The target, a DsrE family protein from Acidithiobacillaceae: MQWTVLIRSVAGSESNPVLHALRTAIAALADDIQVKVFFLEAAVEVLRSGAQTAHAVHHDLLAEIRELGGEIHVIVLPNDAGDPFLPGVKIGNMATLVRSMKSSDQVISF

The starting binder, an antibody Fv with heavy and light variable domains: VH: EVQLVQSGAEVKKPGSSVKVSCKASGGTLSNHAISWVRQAPGQGLEWMGGIVPTYGKINYAQKFQGRVTITADESTSTAYMELSSLRSEDTAVYYCARGDPWDSELDIWGQGTLVTVSS VL: NFMLTQPHSVSESPGKTVTISCTRSSGNIIWSYVYWYQQRPGSAPTTVIIRNRFRPSGVPDRFSGSIDSSSNSASLTISGLKTEDEADYYCQSSDDSTDNVVFGGGTKLTVL

Folding the sequences together gives this model.
């Protein structure tokens, strides 16, 4: 069984959707569900290597997702000029996302 | 249902080159990675390099840099590995393997091609 | 670059459980996935574990994989050993900066 988890929301306060999305992914992985997490739009800033201090809780959850065998993907505009992404982040495109959704039993957006 | 079918065994002299083919049957190479892995007699698996044809991405193991050339023809769903300046220690079974272009997974393996380098 | 170190050989009796270790020499093992391959004599390898712990279709659930980040290692565990499990087993990971593939040295499993 596989899930695709889409994260588009801006990281923010304690109740931010990014945190809930990552915890949902961890819970699914703990239930032996394969999970591919896709960051797009404003959410991609969580994955920047220079964001470690600002997003320490999110980075800890990302490490847990990877240890459990989950995948972390990012989709950026062709001309992305931001800081590099964290190690282990797969840079993809819309084709990558569509393939993941086609092979998934659930597609969940936050 | 996808199979990787490799070209037949070859016997080569030192200093020559060999080109091994790997054809995807019942599928395509589009949006996949093809890796080349060799195994000398009684030895372990050794990665030589790989290609993601759709993205034009090619990686070579440092040990083979300058001697190995990996190519692909998407229209025939065939990948190629050419190893030049052959030595007796290049005697091995050469495998192709297909996997996800975004990680190092190798999920479908070819049957292997024995290359013997003898004087 | 990094290395993956496996024991040269392991043995155990039918019906018992064996664990094969795979230790990464440098870089954190959690940033690259670990894959496990089985190779019987004279045959091409086949995949038994993907992305640390998942089984491809057709692989028995007595095969399991795990990661121990504190020891920077992975393990393949085979429970309920059968004589058909006698094979060489390889772990594999990648360099997260270059995507180059690295295999462990291989472990010969003998089922006595």
């Amino acid at each position: 069984m596989q899930w695709t988890v889409l994260i588009r929301s801006v990281a923010g306060s304690e109740s931010n959707p990014v945190l809930h999305a990552l915890r949902t992914a961890i819970a699914a992985l703990a239930d032996d569900i394969q999970v591919k997490v896709f960051f797009l739009e404003a959410a991609v800033e969580v994955l920047r290597s220079g964001a470690q201090t600002a997003h320490a809780v999110h980075h800890d959850l990302l490490a847990e997702i990877r240890e459990l065998g989950g995948e972390i993907h990012v989709i950026v505009l062709p001309n992305d000029a931001g800081d590099p992404f964290l190690p282990g982040v797969k840079i993809g495109n819309m084709a990558t996302l569509v393939r993941s959704m086609k092979s998934s039993d659930q597609v969940i957006s936050f | 249902e996808v199979q990787l079918v490799q070209s037949g065994a070859e016997v080569k002299k030192p200093g020559s080159s060999v080109k091994v083919s790997c054809k995807a049957s019942g599928g395509t190479l589009s949006n996949h990675a093809i890796s080349w892995v060799r195994q000398a007699p009684g030895q372990g698996l050794e990665w030589m390099g790989g290609i993601v044809p759709t993205y034009g991405k090619i990686n070579y193991a440092q040990k083979f840099q300058g001697r190995v050339t990996i190519t692909a023809d998407e229209s025939t769903s065939t990948a190629y590995m050419e190893l030049s300046s052959l030595r007796s220690e290049d005697t091995a079974v050469y495998y192709c393997a297909r996997g996800d272009p975004w990680d190092s997974e190798l999920d479908i393996w070819g049957q292997g091609t024995l290359v013997t380098v003898s004087s | 670059n990094f290395m993956l170190t496996q024991p040269h050989s392991v043995s155990e009796s039918p019906g018992k459980t064996v664990t094969i270790s795979c230790t990464r020499s440098s870089g954190n093992i959690i940033w690259s996935y670990v894959y496990w391959y089985q190779q019987r004599p004279g045959s091409a390898p086949t995949t038994v574990i993907i992305r640390n712990r998942f089984r491809p279709s057709g692989v028995p659930d007595r095969f399991s994989g795990s990661i121990d980040s504190s020891s920077n290692s992975a393990s393949l565990t085979i429970s309920g050993l059968k004589t058909e499990d006698e094979a060489d087993y390889y772990c594999q990971s990648s360099d997260d900066s270059t995507d180059n593939v690295v295999f462990g040295g291989g472990t010969k499993l003998t089922v006595l």

The site centred on the end of a target helix (Arg66, Glu67, Leu68), the loop that follows (Gly69, Gly70) and the strand residue Glu71. Target Leu29, Asp32, Ile33 and Gln34 extended the patch, as did Pro87 and Lys90 in another loop. At the start, the light chain's CDR-L1 and CDR-L2 made most of the contacts, while the heavy chain's CDR-H3 reached target Lys90.

All structures and binding effects here were computed by a model, and none was measured in a lab. Residues are numbered sequentially along each chain, and the binder's are labelled heavy or light.

## Candidate 1: light F54L

Light F54L, in CDR-L2, was predicted to impair binding, so the starting design stayed. Light Phe54 had rested against target Leu29, Asp32, Ile33, Gln34 and Gly69, and with leucine the model could not place the binder reliably. Leucine is also hydrophobic, which suggests that the ring's size and flat shape mattered.

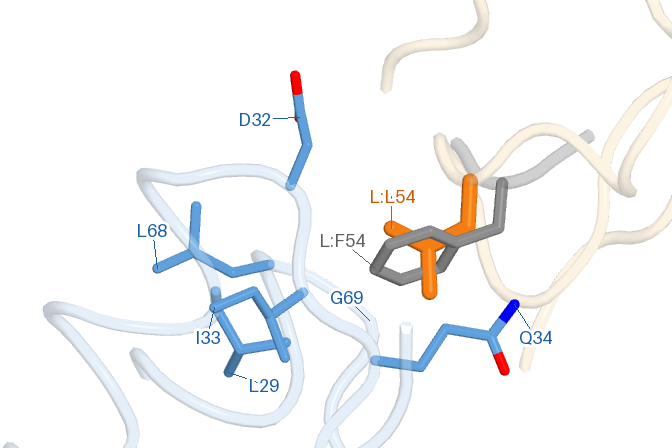
Light F54L, with the old side chain in gray, the new one in orange, and target residues including Leu29, Ile33 and Gln34 in blue. Each close-up shows one of several predicted models, with close polar atoms joined by dashes; the text follows the consensus of the predictions, so the two can differ.

## Candidate 2: light R53Q

Next door, light R53Q left predicted binding about the same and was not kept. Light Arg53 had hydrogen-bonded to the backbone of target Leu29 and Leu68, leaned on Leu68 and formed a salt bridge with Asp32. Glutamine preserved only the Leu68 interactions, so the salt bridge appeared dispensable.

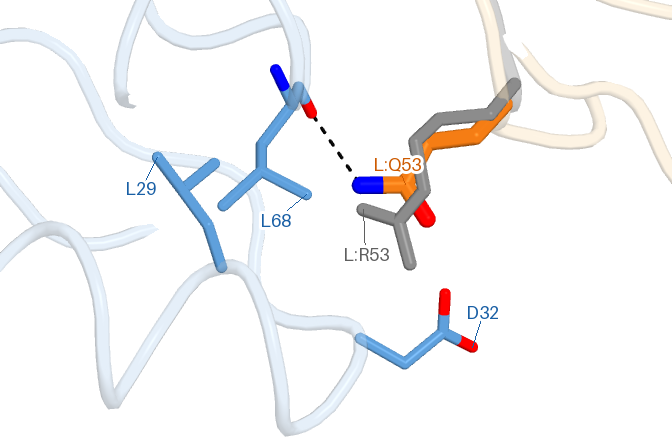
Light R53Q beside target Leu29, Asp32 and Leu68.

## Candidate 3: light W31I

With light W31I, in CDR-L1, the antibody was more likely to bind, by the model, and this became the best design so far. Like tryptophan, isoleucine touched target Pro87 and made a backbone hydrogen bond to target Arg66. It no longer pressed against that arginine, which also lost its hydrogen bond with light Tyr33. A compact side chain may have fitted more easily, but these lost contacts do not explain the gain.

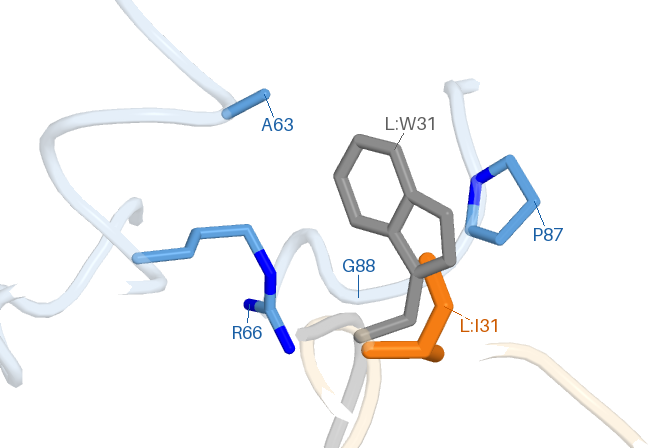
Light W31I among target Ala63, Arg66, Pro87 and Gly88.

## Candidate 4: light R53H

Light R53H was far inferior by the score and was dropped. No dependable pose emerged to show what histidine touched. Its short, rigid ring probably could not reach the target's Leu68 backbone as arginine and glutamine had.

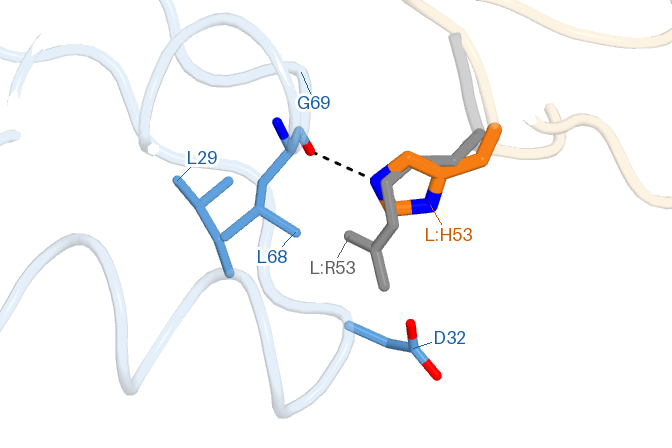
Light R53H near target Leu29, Asp32 and Leu68.

## Candidate 5: light N52D, R53K and F54Q

Together, light N52D, R53K and F54Q were predicted to impair binding severely, and none was retained. Light Asn52 had hydrogen-bonded to the backbone of target Arg66 and Glu67, and aspartate lacks its donor group. Lysine offers fewer donors than arginine, while glutamine gives up phenylalanine's ring. With the pose uncertain and the edits made at once, the blame could not be divided.

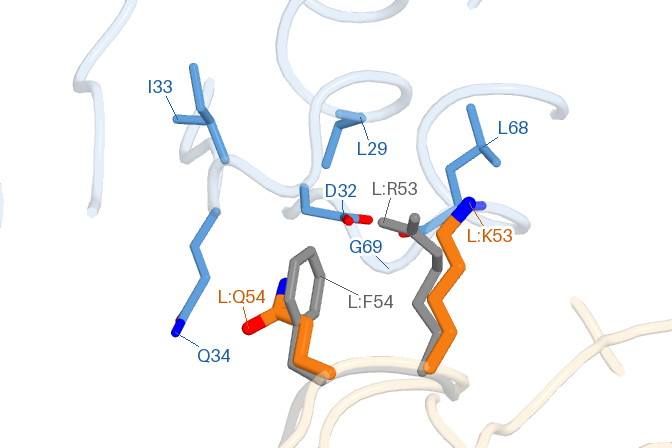
Light F54Q and R53K, laid onto the earlier design's pose, near target Leu29, Asp32, Gln34 and Leu68.

## Candidate 6: light Y33R

By the model, light Y33R made the antibody far less likely to bind, so tyrosine stayed. In CDR-L1, light Tyr33 had covered target Gly69, Gly70 and Glu71 and hydrogen-bonded to the Gly70 backbone. Arginine could in principle pair with that glutamate, but no convincing complex formed in the prediction. Glycines leave their backbone exposed, a surface that probably suited a flat ring better than a flexible, charged chain.

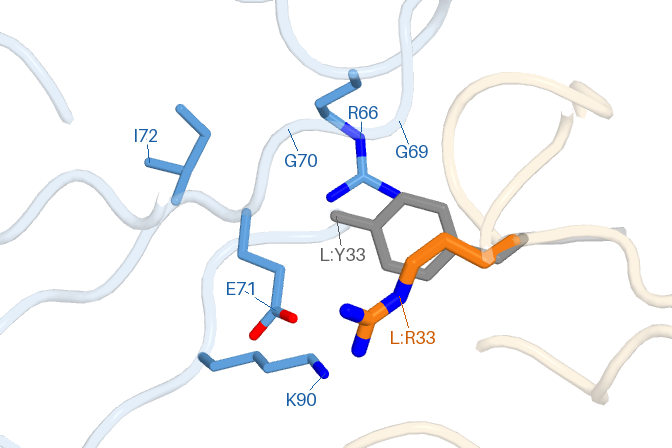
Light Y33R, overlaid on the earlier design's pose, with target Arg66, Gly69, Gly70 and Glu71.

## Candidate 7: light Y33D

The opposite charge, light Y33D, was also far inferior by the score and was discarded. The binder's placement was again unresolved. Aspartate would cover little of the target's glycine loop and would bring a negative charge close to target Glu71, either of which could have hurt.

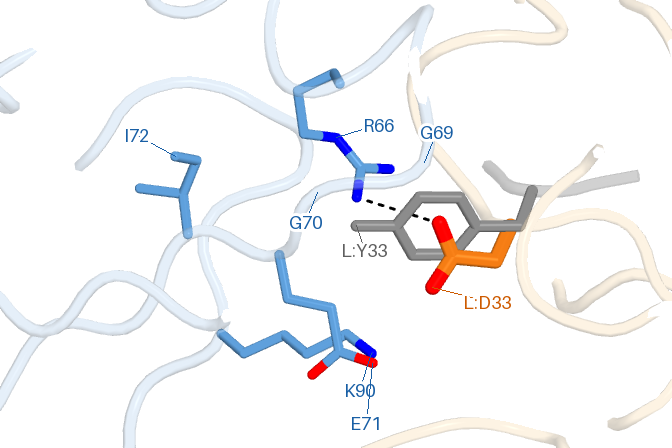
Light Y33D with target Gly69, Gly70, Glu71 and Lys90.

## Candidate 8: light R53L

Light R53L was predicted to impair binding sharply, leaving the best design so far unchanged. The model gave no trustworthy pose. Leucine might still lie against target Leu68, but its side chain cannot hydrogen-bond to the backbone there, which suggests that hydrophobic contact alone was insufficient.

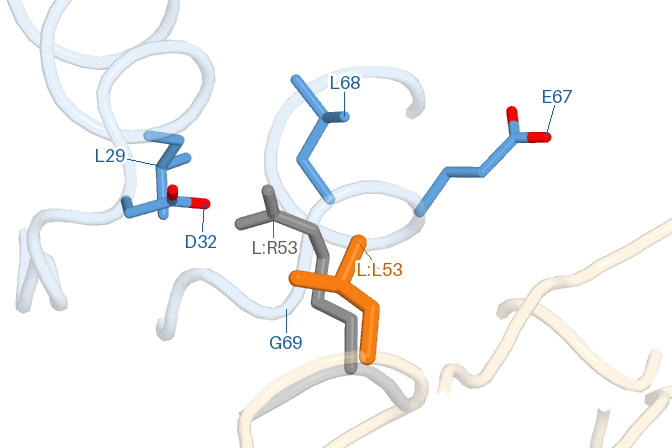
Light R53L next to target Leu29, Asp32 and Leu68.

## Candidate 9: light Y33F

Light Y33F was superior by the score and joined light W31I in the best design so far. Removing the hydroxyl cost the hydrogen bond to the target's Gly70 backbone, yet the ring still lay over Gly69, Gly70 and Glu71 and now met Arg66 too. The ring was apparently the useful part. A hydroxyl must shed water to enter an interface, and its hydrogen bond does not always repay that cost.

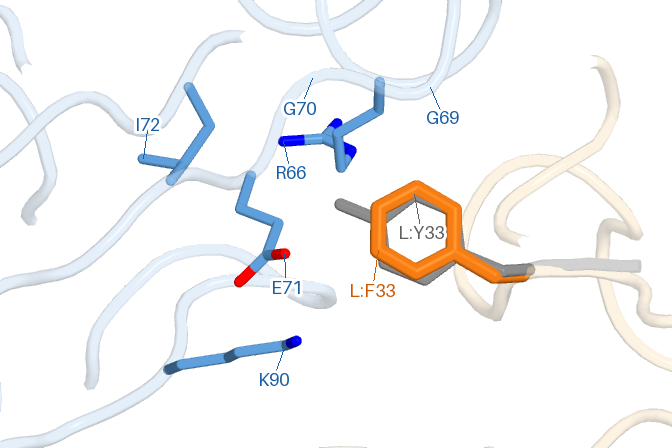
Light Y33F against target Arg66, Gly69, Gly70 and Glu71.

## Candidate 10: light F33I

After light F33I the design was less likely to bind, by the model, and phenylalanine was retained. Isoleucine only grazed target Gly69 and Gly70 and missed Arg66 and Glu71, so a branched side chain seemed a poor substitute for a ring.

Other contacts shifted too. Heavy Asp103 lost its salt bridge to target Lys90, and light Arg51 came near the similarly charged target Lys36. Light Asn52 took over from light Phe54 against target Gly69, while heavy Trp102 gained a hydrogen bond to target Thr96.

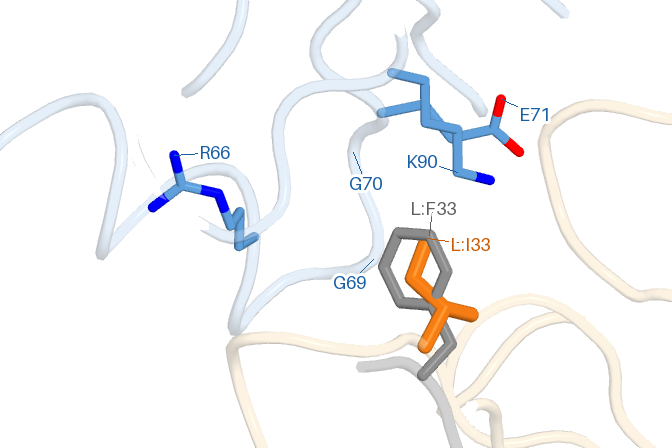
Light F33I beside target Arg66, Gly69, Gly70 and Glu71.

## Candidate 11: light I31D

Light I31D was predicted to impair binding and was set aside. Isoleucine had nestled against target Pro87, whereas aspartate merely brushed Pro87 and Gly88, plausibly because a charged group is a poor partner for proline's nonpolar ring. Heavy Asp103 also lost its salt bridge to target Lys90. Target Arg99 gained a salt bridge with heavy Asp100 and a backbone hydrogen bond with heavy Asn31, but these evidently did not compensate.

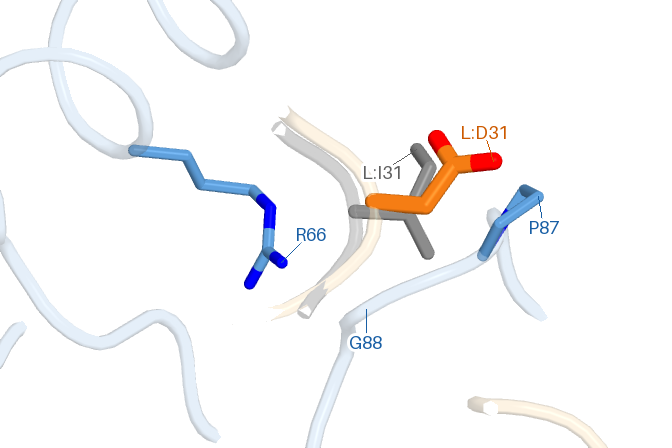
Light I31D near target Arg66, Pro87 and Gly88.

## Candidate 12: light F33S, I50L and N52E

The combination of light F33S, I50L and N52E was far inferior by the score and went no further. Serine removed the ring from the target's glycine loop, and glutamate replaced a hydrogen-bond partner of the target's Arg66 and Glu67 backbone. Light Ile50, in the framework, had only skimmed target Gln34. The model settled on no clear pose, and no single edit could be held responsible.

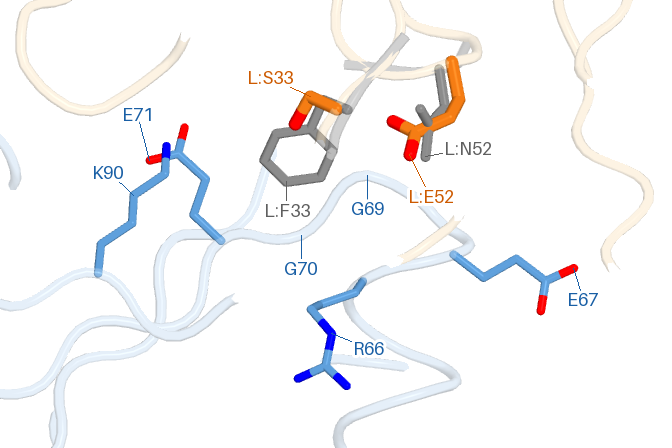
Light F33S and N52E, placed on the earlier design's pose, with target Arg66, Glu67, Gly70 and Glu71.

## Candidate 13: light R53W

Light R53W left the antibody much less likely to bind, by the model, so arginine remained. The predicted complex was too uncertain to read. Tryptophan can donate a hydrogen bond, but, as with histidine, the donor is fixed in a ring and may have been unable to line up with the target's Leu68 backbone.

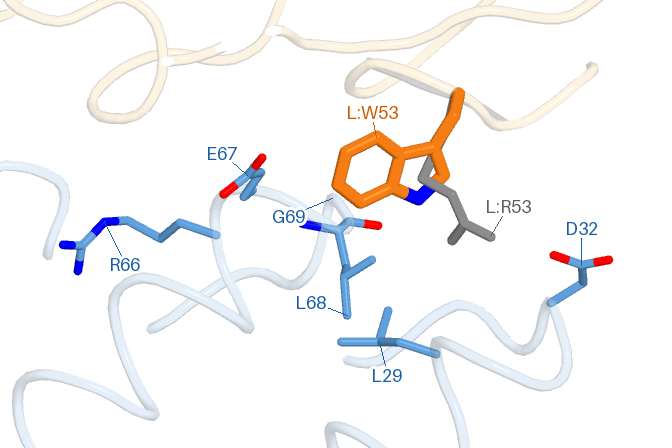
Light R53W, superimposed on the earlier design's pose, near target Leu29, Asp32 and Leu68.

## Candidate 14: heavy W102D

In CDR-H3, heavy W102D was predicted to improve binding and was carried forward. Heavy Trp102 had lain against target Lys90 and Thr96. Aspartate gave up that packing, kept the backbone hydrogen bond to Lys90 and formed a salt bridge with Arg99 on a target helix. Between these basic residues, a complementary charge seemed more valuable than a large aromatic surface.

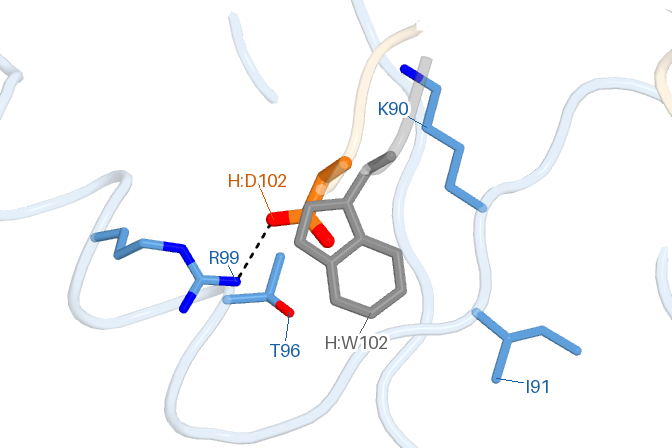
Heavy W102D among target Lys90, Thr96 and Arg99.

## Candidate 15: light I31W

Restoring tryptophan with light I31W made little difference by the score, and isoleucine stayed. Beyond target Pro87, the larger ring reached Ala63, Arg66 and Gly88, and the residue made a backbone hydrogen bond to Arg66. More contact thus brought no predicted gain. Isoleucine's earlier advantage may have depended on the rest of the design, though the contacts do not show how.

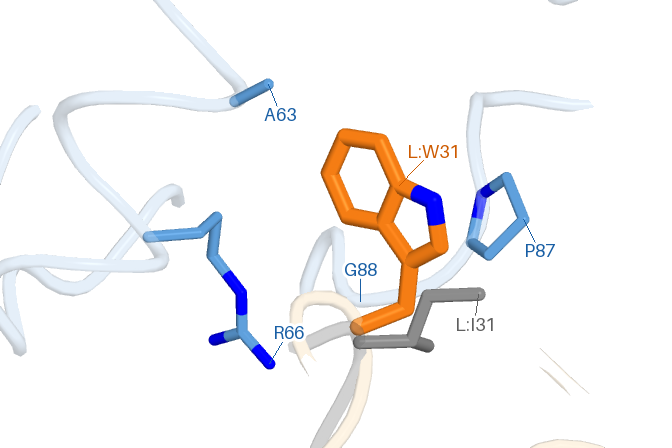
Light I31W with target Ala63, Arg66, Pro87 and Gly88.

## Candidate 16: light F54Y

Light F54Y was predicted to impair binding greatly and was rejected. Only a hydroxyl was added, yet the model could no longer position the binder with confidence. Light Phe54 probably fitted closely among target Leu29, Asp32, Ile33, Gln34 and Gly69, leaving no room or no partner for a polar tip.

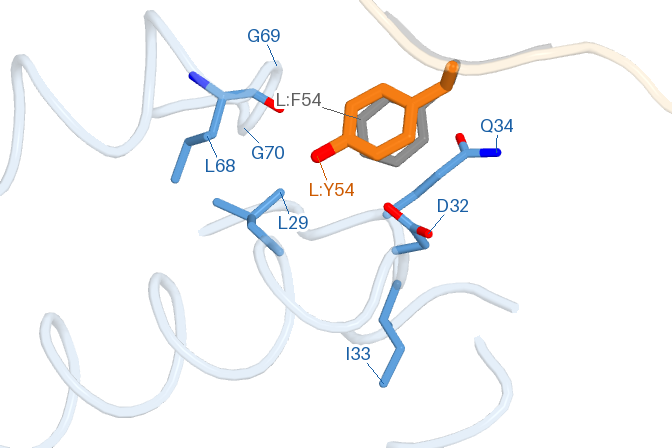
Light F54Y, laid onto the earlier design's pose, among target Leu29, Asp32, Ile33, Gln34 and Gly69.

## Candidate 17: heavy N31D, T54I and D103T

Heavy N31D, T54I and D103T together were superior by the score, and all were kept. Heavy Asp103 had sat near the like charge of target Glu71, whereas neutral threonine packed against that residue. Heavy Asp31 in CDR-H1, like the asparagine before it, only grazed target Arg99. In CDR-H2, heavy Ile54 lightly touched target Ala95 and Arg99, where threonine had made no consistent contact.

Elsewhere, heavy Tyr55 gained a hydrogen bond to target Thr96, heavy Asp102 met target His73, and light Asp96 met target Pro87. Relief of charge repulsion is a plausible explanation, but none of these edits was tested alone.

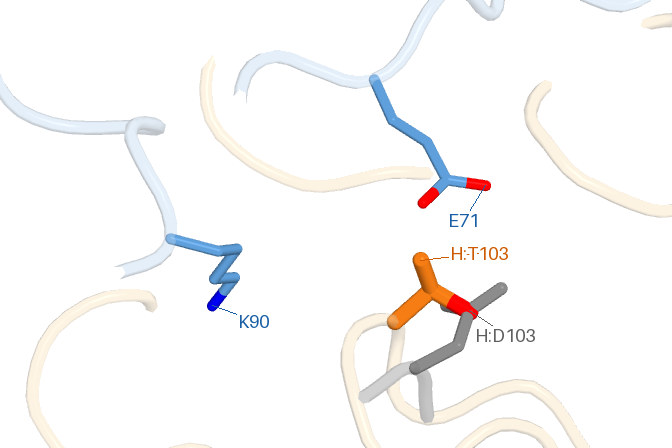
Heavy D103T beside target Glu71 and Lys90.

## What this target wants from a binder

Candidate 17 was the best design overall, carrying light W31I and Y33F with heavy N31D, T54I, W102D and D103T. By the model it was far more likely to bind than the start, although confidence in its interface was moderate.

Its sequence: VH: EVQLVQSGAEVKKPGSSVKVSCKASGGTLSDHAISWVRQAPGQGLEWMGGIVPIYGKINYAQKFQGRVTITADESTSTAYMELSSLRSEDTAVYYCARGDPDTSELDIWGQGTLVTVSS VL: NFMLTQPHSVSESPGKTVTISCTRSSGNIIISFVYWYQQRPGSAPTTVIIRNRFRPSGVPDRFSGSIDSSSNSASLTISGLKTEDEADYYCQSSDDSTDNVVFGGGTKLTVL

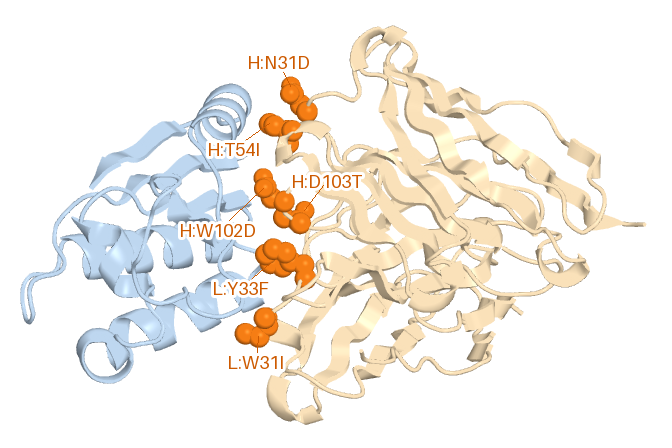
The whole final complex, with the target in pale blue, the binder in pale orange and the side chains that differ from the start as orange spheres.

The predictions favored an interface carried by light positions 33, 53 and 54, around the target's helix end and glycine loop. Light 33 preferred an aromatic ring, with phenylalanine ahead of tyrosine, and fared poorly with isoleucine or either charge. Light 54 was stricter, accepting neither leucine nor tyrosine in place of phenylalanine. Light 53 suited arginine or glutamine, flexible donors that reached the target's Leu68 backbone, while rings and leucine were choices to avoid. Light Arg51 and Asn52 supplied neighbouring polar contacts, though neither was varied alone.

Beside target Pro87, the model favored a hydrophobic residue at light 31 over aspartate. In CDR-H3, the preferred charge depended on the neighbours: aspartate at heavy 102, facing target Arg99, and, less certainly, neutral threonine at heavy 103, facing target Glu71. Overall, the predictions favored keeping the close-fitting rings and backbone hydrogen bonds of CDR-L2, covering the glycine loop with phenylalanine, and matching charges locally around that core.